Edits to a minibinder against an acidobacterial Hpt domain

The target is an Hpt domain-containing protein from Acidobacteriota.

Target sequence: MGTPQQAMAEALDRLWKQHHPQIVERVSQIESATRALQANELSKDQQGQANAAAHKLAGVLGTFGLTKGTVLAREAELLYAGDAEPDPGSVPRLHEIASELKVLVSSRK

Starting binder: SPNLSPEERERLEVQEGASALVRAHARERLKDEIEYYANVRRDPSSSPQKVANAADALAWEMEILSQLPREVQ

The predicted pose of the binder on its target:
């Protein structure tokens, strides 16, 4: 029946579908920044956008119960934080984070 | 008015508790985002774009919370 738990679960699923394009875009921003970092082409503006994308993901994925996604996004947020570029040695880890986020986001229906 | 067995009452309280926990978590996320925004605005090294991004993050969490089912009195 329409229990409170069922109503909340249905609302979260509807909101997930509604917000899914924005969530995917934020993962793409992290991946694009990582490709730019690998190519030694990361601008300050793009790094700031990747940091913001990671921050927004950490908040929103937690609301949808994707705790691993929050942890991954938080790590990317910290790596892209501040004025200094991430160490280029962080590129493999950042690609791994983006890949895992893509899987998590695509596998939650 | 419905007469609930003890088992039915317990089941409803568990279900309402789980829904309340989702709402409480979302409110805690919003509180964290408000504090993050305040800290970004307070930091003199924050660029205008960083402030705008923090405002956008706050707005997104507010939008999600506003669309969650509310507790009926």
């Amino acid at each position: 029946m329409g229990t409170p738990q069922q109503a909340m679960a249905e609302a979260l699923d509807r909101l997930w579908k509604q917000h899914h394009p924005q969530i995917v875009e934020r993962v793409s921003q992290i991946e694009s920044a990582t490709r730019a970092l690998q190519a030694n082409e990361l601008s300050k503006d793009q790094q700031g956008q990747a940091n913001a994308a990671a921050h927004k993901l950490a908040g929103v994925l937690g609301t949808f119960g994707l705790t691993k996604g929050t942890v991954l996004a938080r790590e990317a947020e910290l790596l892209y934080a501040g004025d200094a570029e991430p160490d280029p040695g962080s590129v493999p880890r950042l690609h791994e984070i983006a890949s895992e986020l893509k899987v998590l986001v695509s596998s939650r229906k | 008015s419905p007469n609930l067995s003890p088992e039915e009452r317990e089941r409803l309280e568990v279900q309402e508790g789980a829904s309340a926990l989702v709402r409480a978590h979302a409110r805690e996320r919003l509180k964290d985002e408000i504090e993050y925004y305040a800290n970004v605005r307070r930091d003199p090294s924050s660029s205008p774009q960083k402030v705008a991004n923090a405002a956008d993050a706050l707005a997104w969490e507010m939008e999600i919370l506003s669309q969650l089912p509310r507790e009926v009195q």

All structures and binding outcomes here are computed predictions, and none has been measured.

1. With R29E, E61Q and E63K together, predicted binding is sharply reduced. In the starting binder, Arg29 on helix 1 rests against target Gly59. On helix 2, Glu61 hydrogen-bonds to target Thr63 and the Val60 backbone, while Glu63 lies against target His19. The variant cannot be placed reliably on the target. Two charge reversals and one neutralization arrive at once, so none can be singled out.

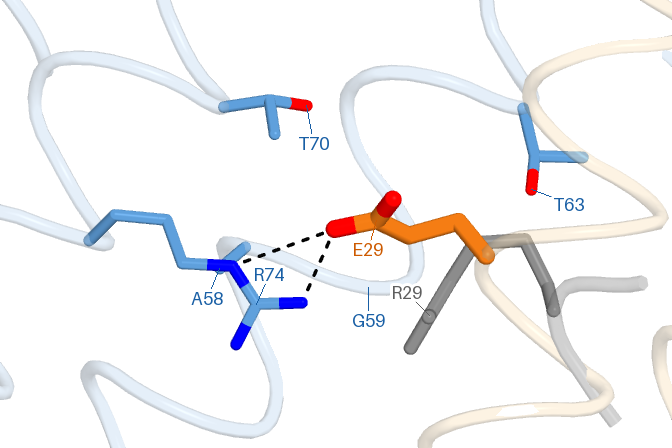
R29E near target Gly59, Thr63 and Arg74, with the old side chain gray, the new one orange and target residues blue. Throughout, dashed lines are the polar contacts of just the one model drawn; the text counts only contacts that most of the models share.

2. The E16Y and E61D variant is far inferior by the score. The binder docks differently: position 16 on helix 1, which only grazed target Pro4, now puts a tyrosine against target Ser107. Binder Asp61 loses the glutamate's hydrogen bonds and just brushes target Thr63. Being one methylene shorter, it may not reach those partners, although the tyrosine could also drive the move.

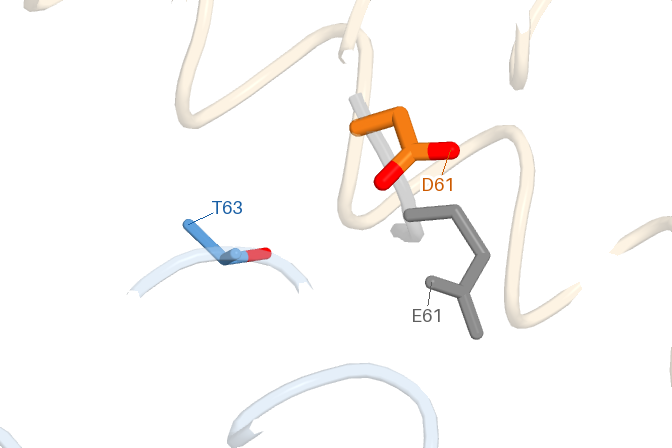
E61D beside target Thr63, with the old binder laid onto the new pose.

3. N53D plus L65F gives higher predicted affinity, and this becomes the working design. Both sit on helix 2. Binder Asp53 keeps the asparagine's contact with target Ala52 and adds a salt bridge to target Lys56. Neither leucine nor phenylalanine at binder position 65 touches the target consistently here. The new charge pair is a plausible explanation, but the edits are not tested apart.

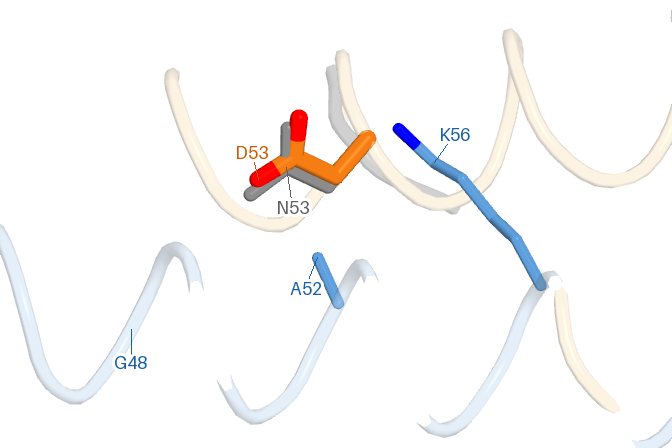
N53D among target Gly48, Ala52 and Lys56.

4. Combining V22W, D56N and E61R leaves predicted affinity much lower, with no dependable docking. In the working design, Val22 on helix 1 contacts target Met8, Asp56 on helix 2 pairs with target Arg26 and Lys56, and Glu61 bonds to target Val60 and Thr63. Added bulk, lost salt bridges and a long positive side chain near those basic residues are all possible causes.

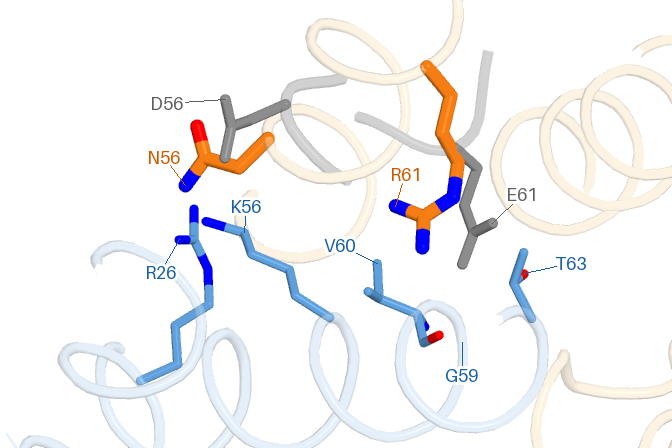
E61R and D56N by target Arg26, Lys56, Val60 and Thr63, with the variant laid onto the earlier design's pose.

5. S19T, D53E and E63Q leave predicted binding essentially unchanged, so the working design stands. Binder Glu53 reaches target Lys56 just as the aspartate does. Binder Thr19 loses the serine's contact with target Pro4, and binder Gln63 drops a hydrogen bond to target Gln18 while staying against His19. New hydrogen bonds elsewhere, including binder Gln67 to target His19, may offset those losses.

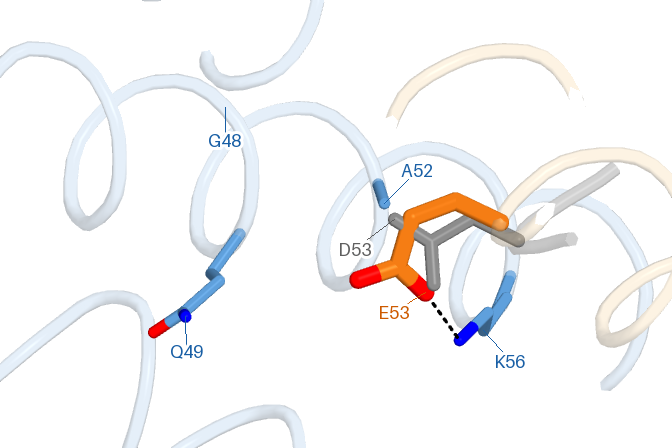
D53E with target Gly48, Gln49, Ala52 and Lys56.

6. A variant carrying V22A, E63D and L68F is greatly inferior by the score. Binder Val22 and Leu68 both contact target Met8 from different helices, and binder Glu63 meets target Gln18 and His19. No convincing complex emerges after the edits. Shrinking one hydrophobic side chain while enlarging the other may spoil the fit around the methionine, though the shortened acid could contribute too.

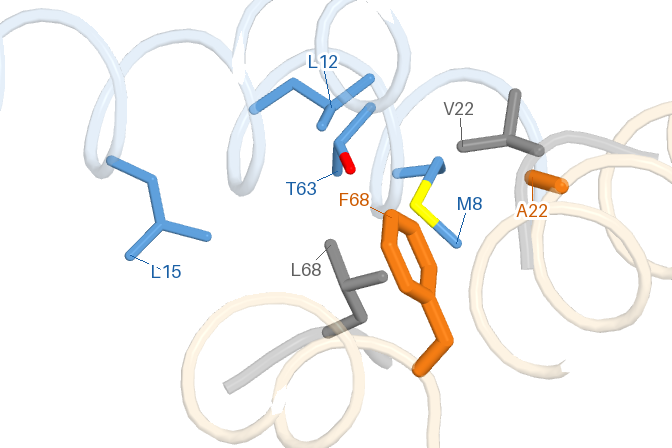
L68F and V22A near target Met8, Leu12 and Leu15, with the variant laid onto the earlier design's pose.

7. E61Q alone improves predicted binding and joins the working design. The binder's glutamate contacted target Gly59, Val60 and Thr63; the glutamine instead hydrogen-bonds to the Gly59 backbone. Binder His25 gains contacts with target Gly62 and Thr63, while binder Arg29 leaves target Gly59 and the like-charged Arg74. A neutral amide probably suits this spot because it can donate to a backbone carbonyl without burying a charge. The loss in variant 1 therefore more likely involves R29E or E63K.

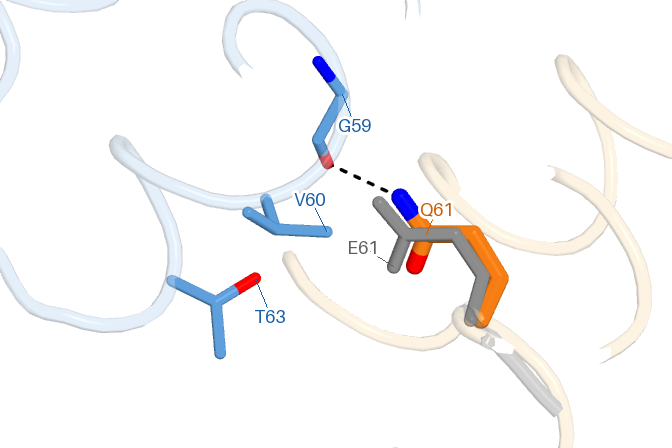
E61Q against target Gly59, Val60 and Thr63.

8. With S45K, predicted affinity holds level, and the edit is not kept. This position lies in a binder loop, where neither serine nor lysine makes a lasting target contact. The added charge appears to have no partner.

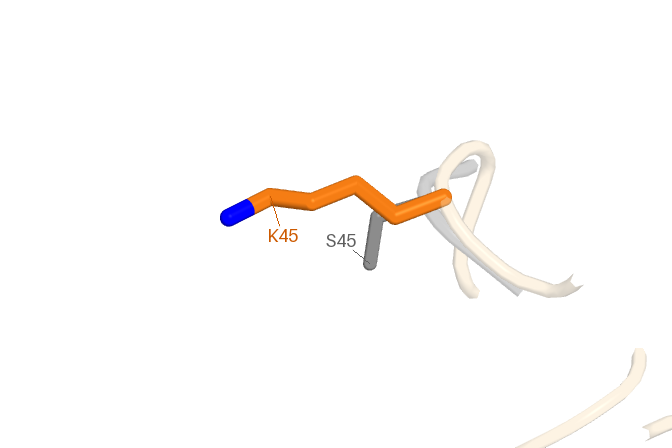
S45K, with no target residue close enough to be drawn.

9. Q15H is about equal to the working design by the score and is left behind. On binder helix 1, the histidine keeps the glutamine's contact with target Gln5 and adds a hydrogen bond to it. A bond near the edge of the interface may earn little because water competes for the same groups.

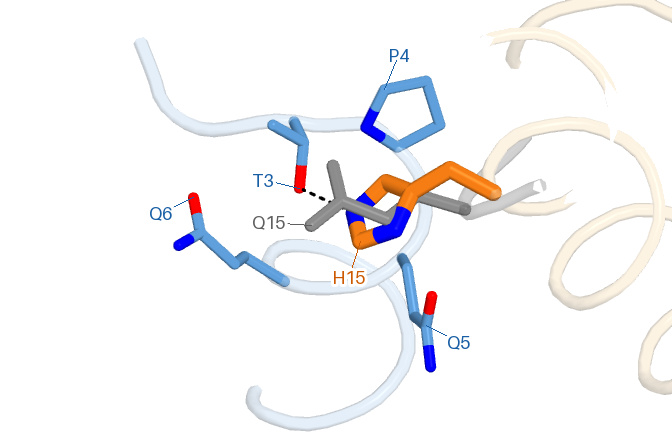
Q15H beside target Thr3, Pro4, Gln5 and Gln6.

10. Predicted binding is reduced by S19H, V22M and Y36H, all on helix 1. Binder His19 trades the serine's contact with target Pro4 for Gln5 and Met8. Binder Met22 keeps target Leu12 but loses Met8, and binder His36 stays against target His55. The binder's His25 backbone contact with target Thr63 and its Asp53 salt bridge also disappear. Larger side chains at 19 and 22 may unsettle the helix's seating, but the smaller ring at 36 could share the blame.

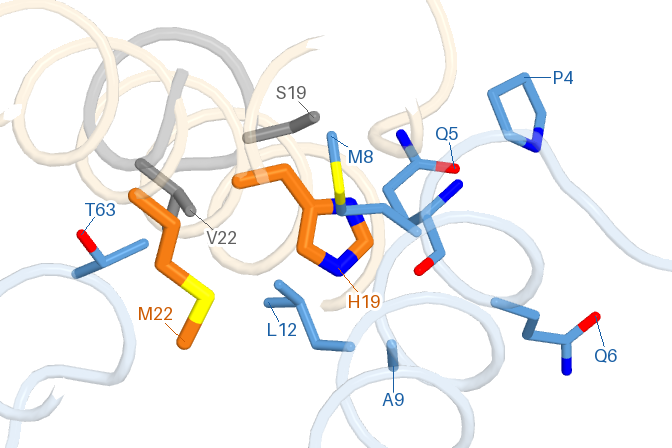
S19H and V22M near target Pro4, Gln5, Met8 and Leu12.

11. Q15L with W60N is inferior by the score. Binder Leu15 touches target Gln5 as the glutamine does. The bigger change is on helix 2, where Trp60 spreads across target His19, Ile23, Arg26, Lys56 and Val60. Asparagine retains only the hydrogen bond to target His19. The likely lesson is that a small polar group cannot replace the indole's broad nonpolar surface, although the edit is not isolated.

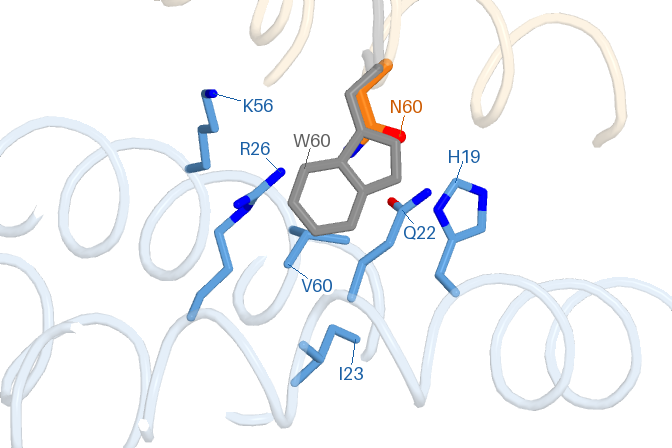
W60N among target His19, Ile23, Arg26, Lys56 and Val60.

12. E16I and Q67E make no real difference to predicted affinity, and neither is adopted. Binder position 16 stays against target Pro4, and position 67, late in helix 2, stays against target Leu15. Both contacts survive a change of charge, which suggests they rely mainly on the side chains' carbon atoms.

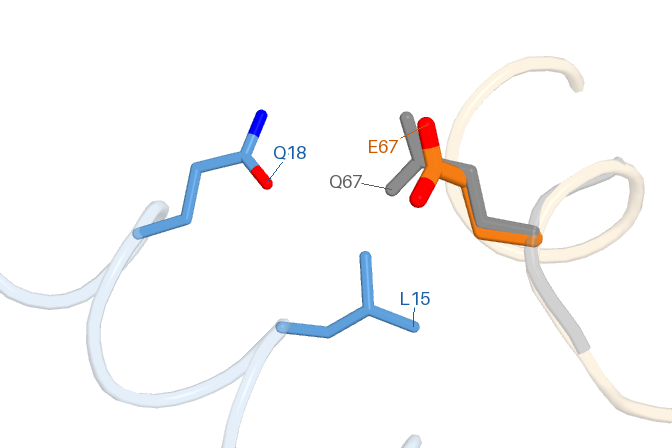
Q67E next to target Leu15 and Gln18.

13. For E33M and P69M, predicted affinity is lower. On binder helix 1, Met33 still touches target His55 but gives up the glutamate's hydrogen bond. At the end of helix 2, Pro69 contacted target Ala7, Met8 and Ala11, whereas the methionine finds no steady partner. Binder His25 also loses its bond to the target Thr63 backbone. Either edit could be responsible.

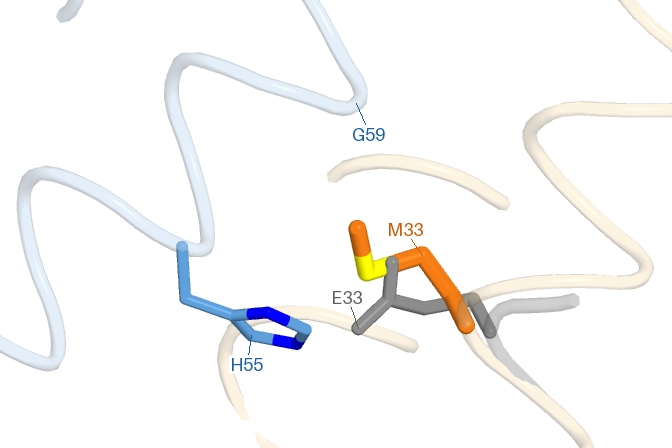
E33M by target His55 and Gly59.

14. S19V together with A57L greatly reduces predicted binding, and the binder has no reliable placement. In the working design, Ser19 touches target Pro4, and Ala57 on helix 2 sits against target Lys56. Threonine, similar in shape to valine, was tolerated at 19 in variant 5. That points tentatively to leucine crowding a space suited to alanine.

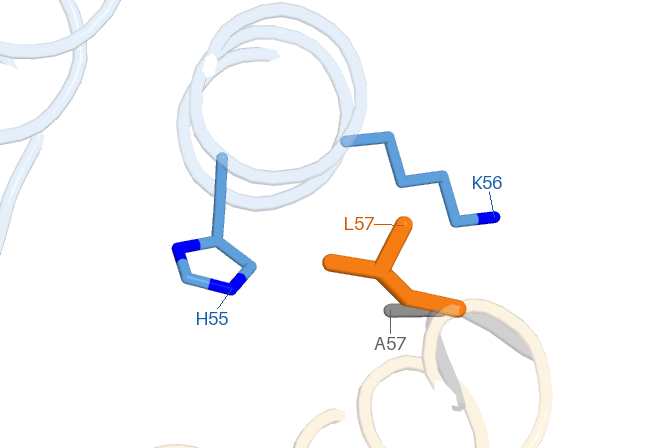
A57L facing target His55 and Lys56.

15. The Q15R, K31P and P69Y variant is superior by the score and takes over as the working design. None of the new side chains contacts the target steadily: binder position 15 loses target Gln5, position 69 loses target Ala7, Met8 and Ala11, and position 31 had no partner before. Instead the pose shifts, bringing binder Ala18 onto target Pro4 and binder Leu21 onto target Pro4 and Gln5, while some older contacts lapse. Proline within helix 1 might alter its shape, but the contacts do not reveal which edit helps.

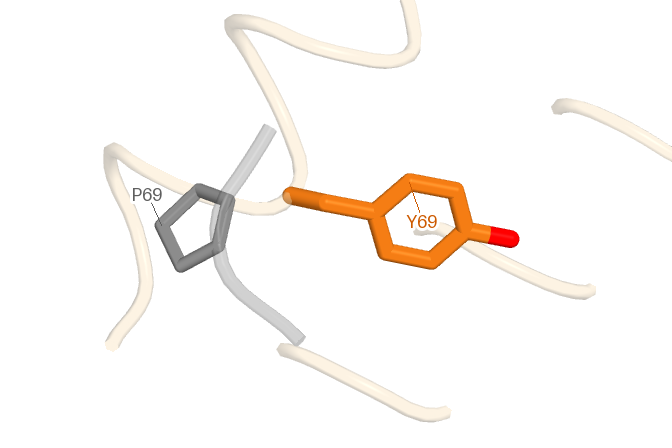
P69Y, with the old binder laid onto the new pose and no target residue close enough to be drawn.

16. After D56V, predicted binding is about the same, so the aspartate stays. Binder Val56 still lies against target Lys56 but cannot form the salt bridge, and binder Glu63 loses contact with target His19. In this pose the charge pair seems dispensable, perhaps because contact with the lysine's carbon chain compensates.

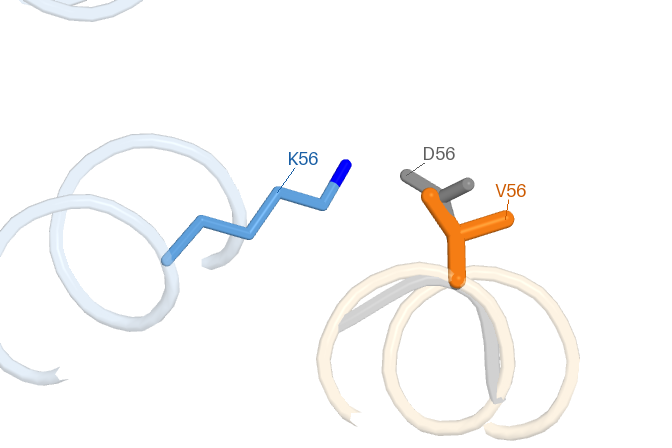
D56V against target Lys56.

17. D53R leaves predicted affinity unchanged and is not carried forward. In the shifted pose, binder Asp53 touches only target Ala52. Arginine keeps that contact, reaches target Gly48 and Gln49, and forms a salt bridge with target Asp45. Meanwhile binder Asp56 loses its pairing with target Lys56, so one charge pair may simply replace another.

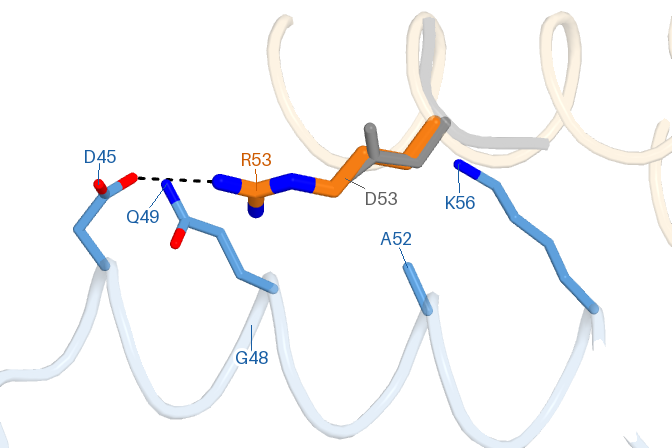
D53R with target Asp45, Gly48, Gln49, Ala52 and Lys56.

The best design overall is variant 15, which carries Q15R, K31P, N53D, E61Q, L65F and P69Y. It is far superior to the start by the score, and its interface is predicted with confidence.

Final binder: SPNLSPEERERLEVREGASALVRAHARERLPDEIEYYANVRRDPSSSPQKVADAADALAWQMEIFSQLYREVQ

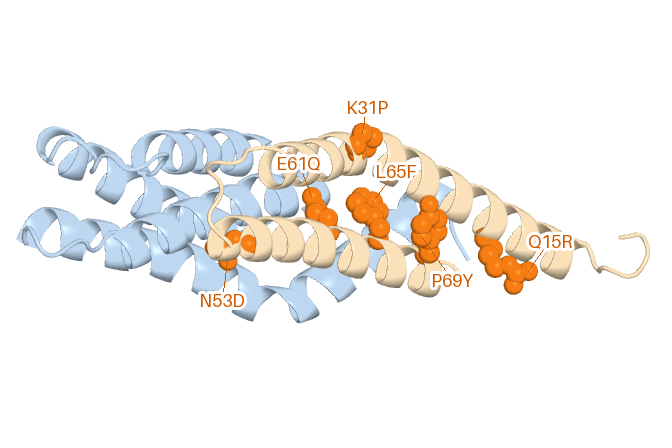
The final complex, with the target pale blue, the binder pale orange and side chains that differ from the start as orange spheres.

The predictions favor a large aromatic at binder position 60, covering target Ile23 and Val60 while bonding to target His19. Beside it they favor neutral Gln61, the one improvement traced to a single edit. Binder Gln61, His25 and Arg29 supply hydrogen bonds to the target backbone at Gly59 and Thr63, while binder Glu33 and Tyr36 hold target His55. Hydrophobic side chains carry much of the rest: binder Val14, Ala18, Leu21, Val22 and Leu68 line the target's first helix, and binder Ile64 and Phe65 meet target Val60, Phe64 and Thr63 between them. Binder positions 53 and 56 are flexible about charge, and loop position 45 appears indifferent.

On the evidence of combined edits, the changes to avoid are reversing charge at binder positions 29 and 63, putting aspartate or arginine at 61, shrinking Trp60, enlarging Ala57, removing the hydrogen-bonding group at 33, and resizing Val22 or Leu68.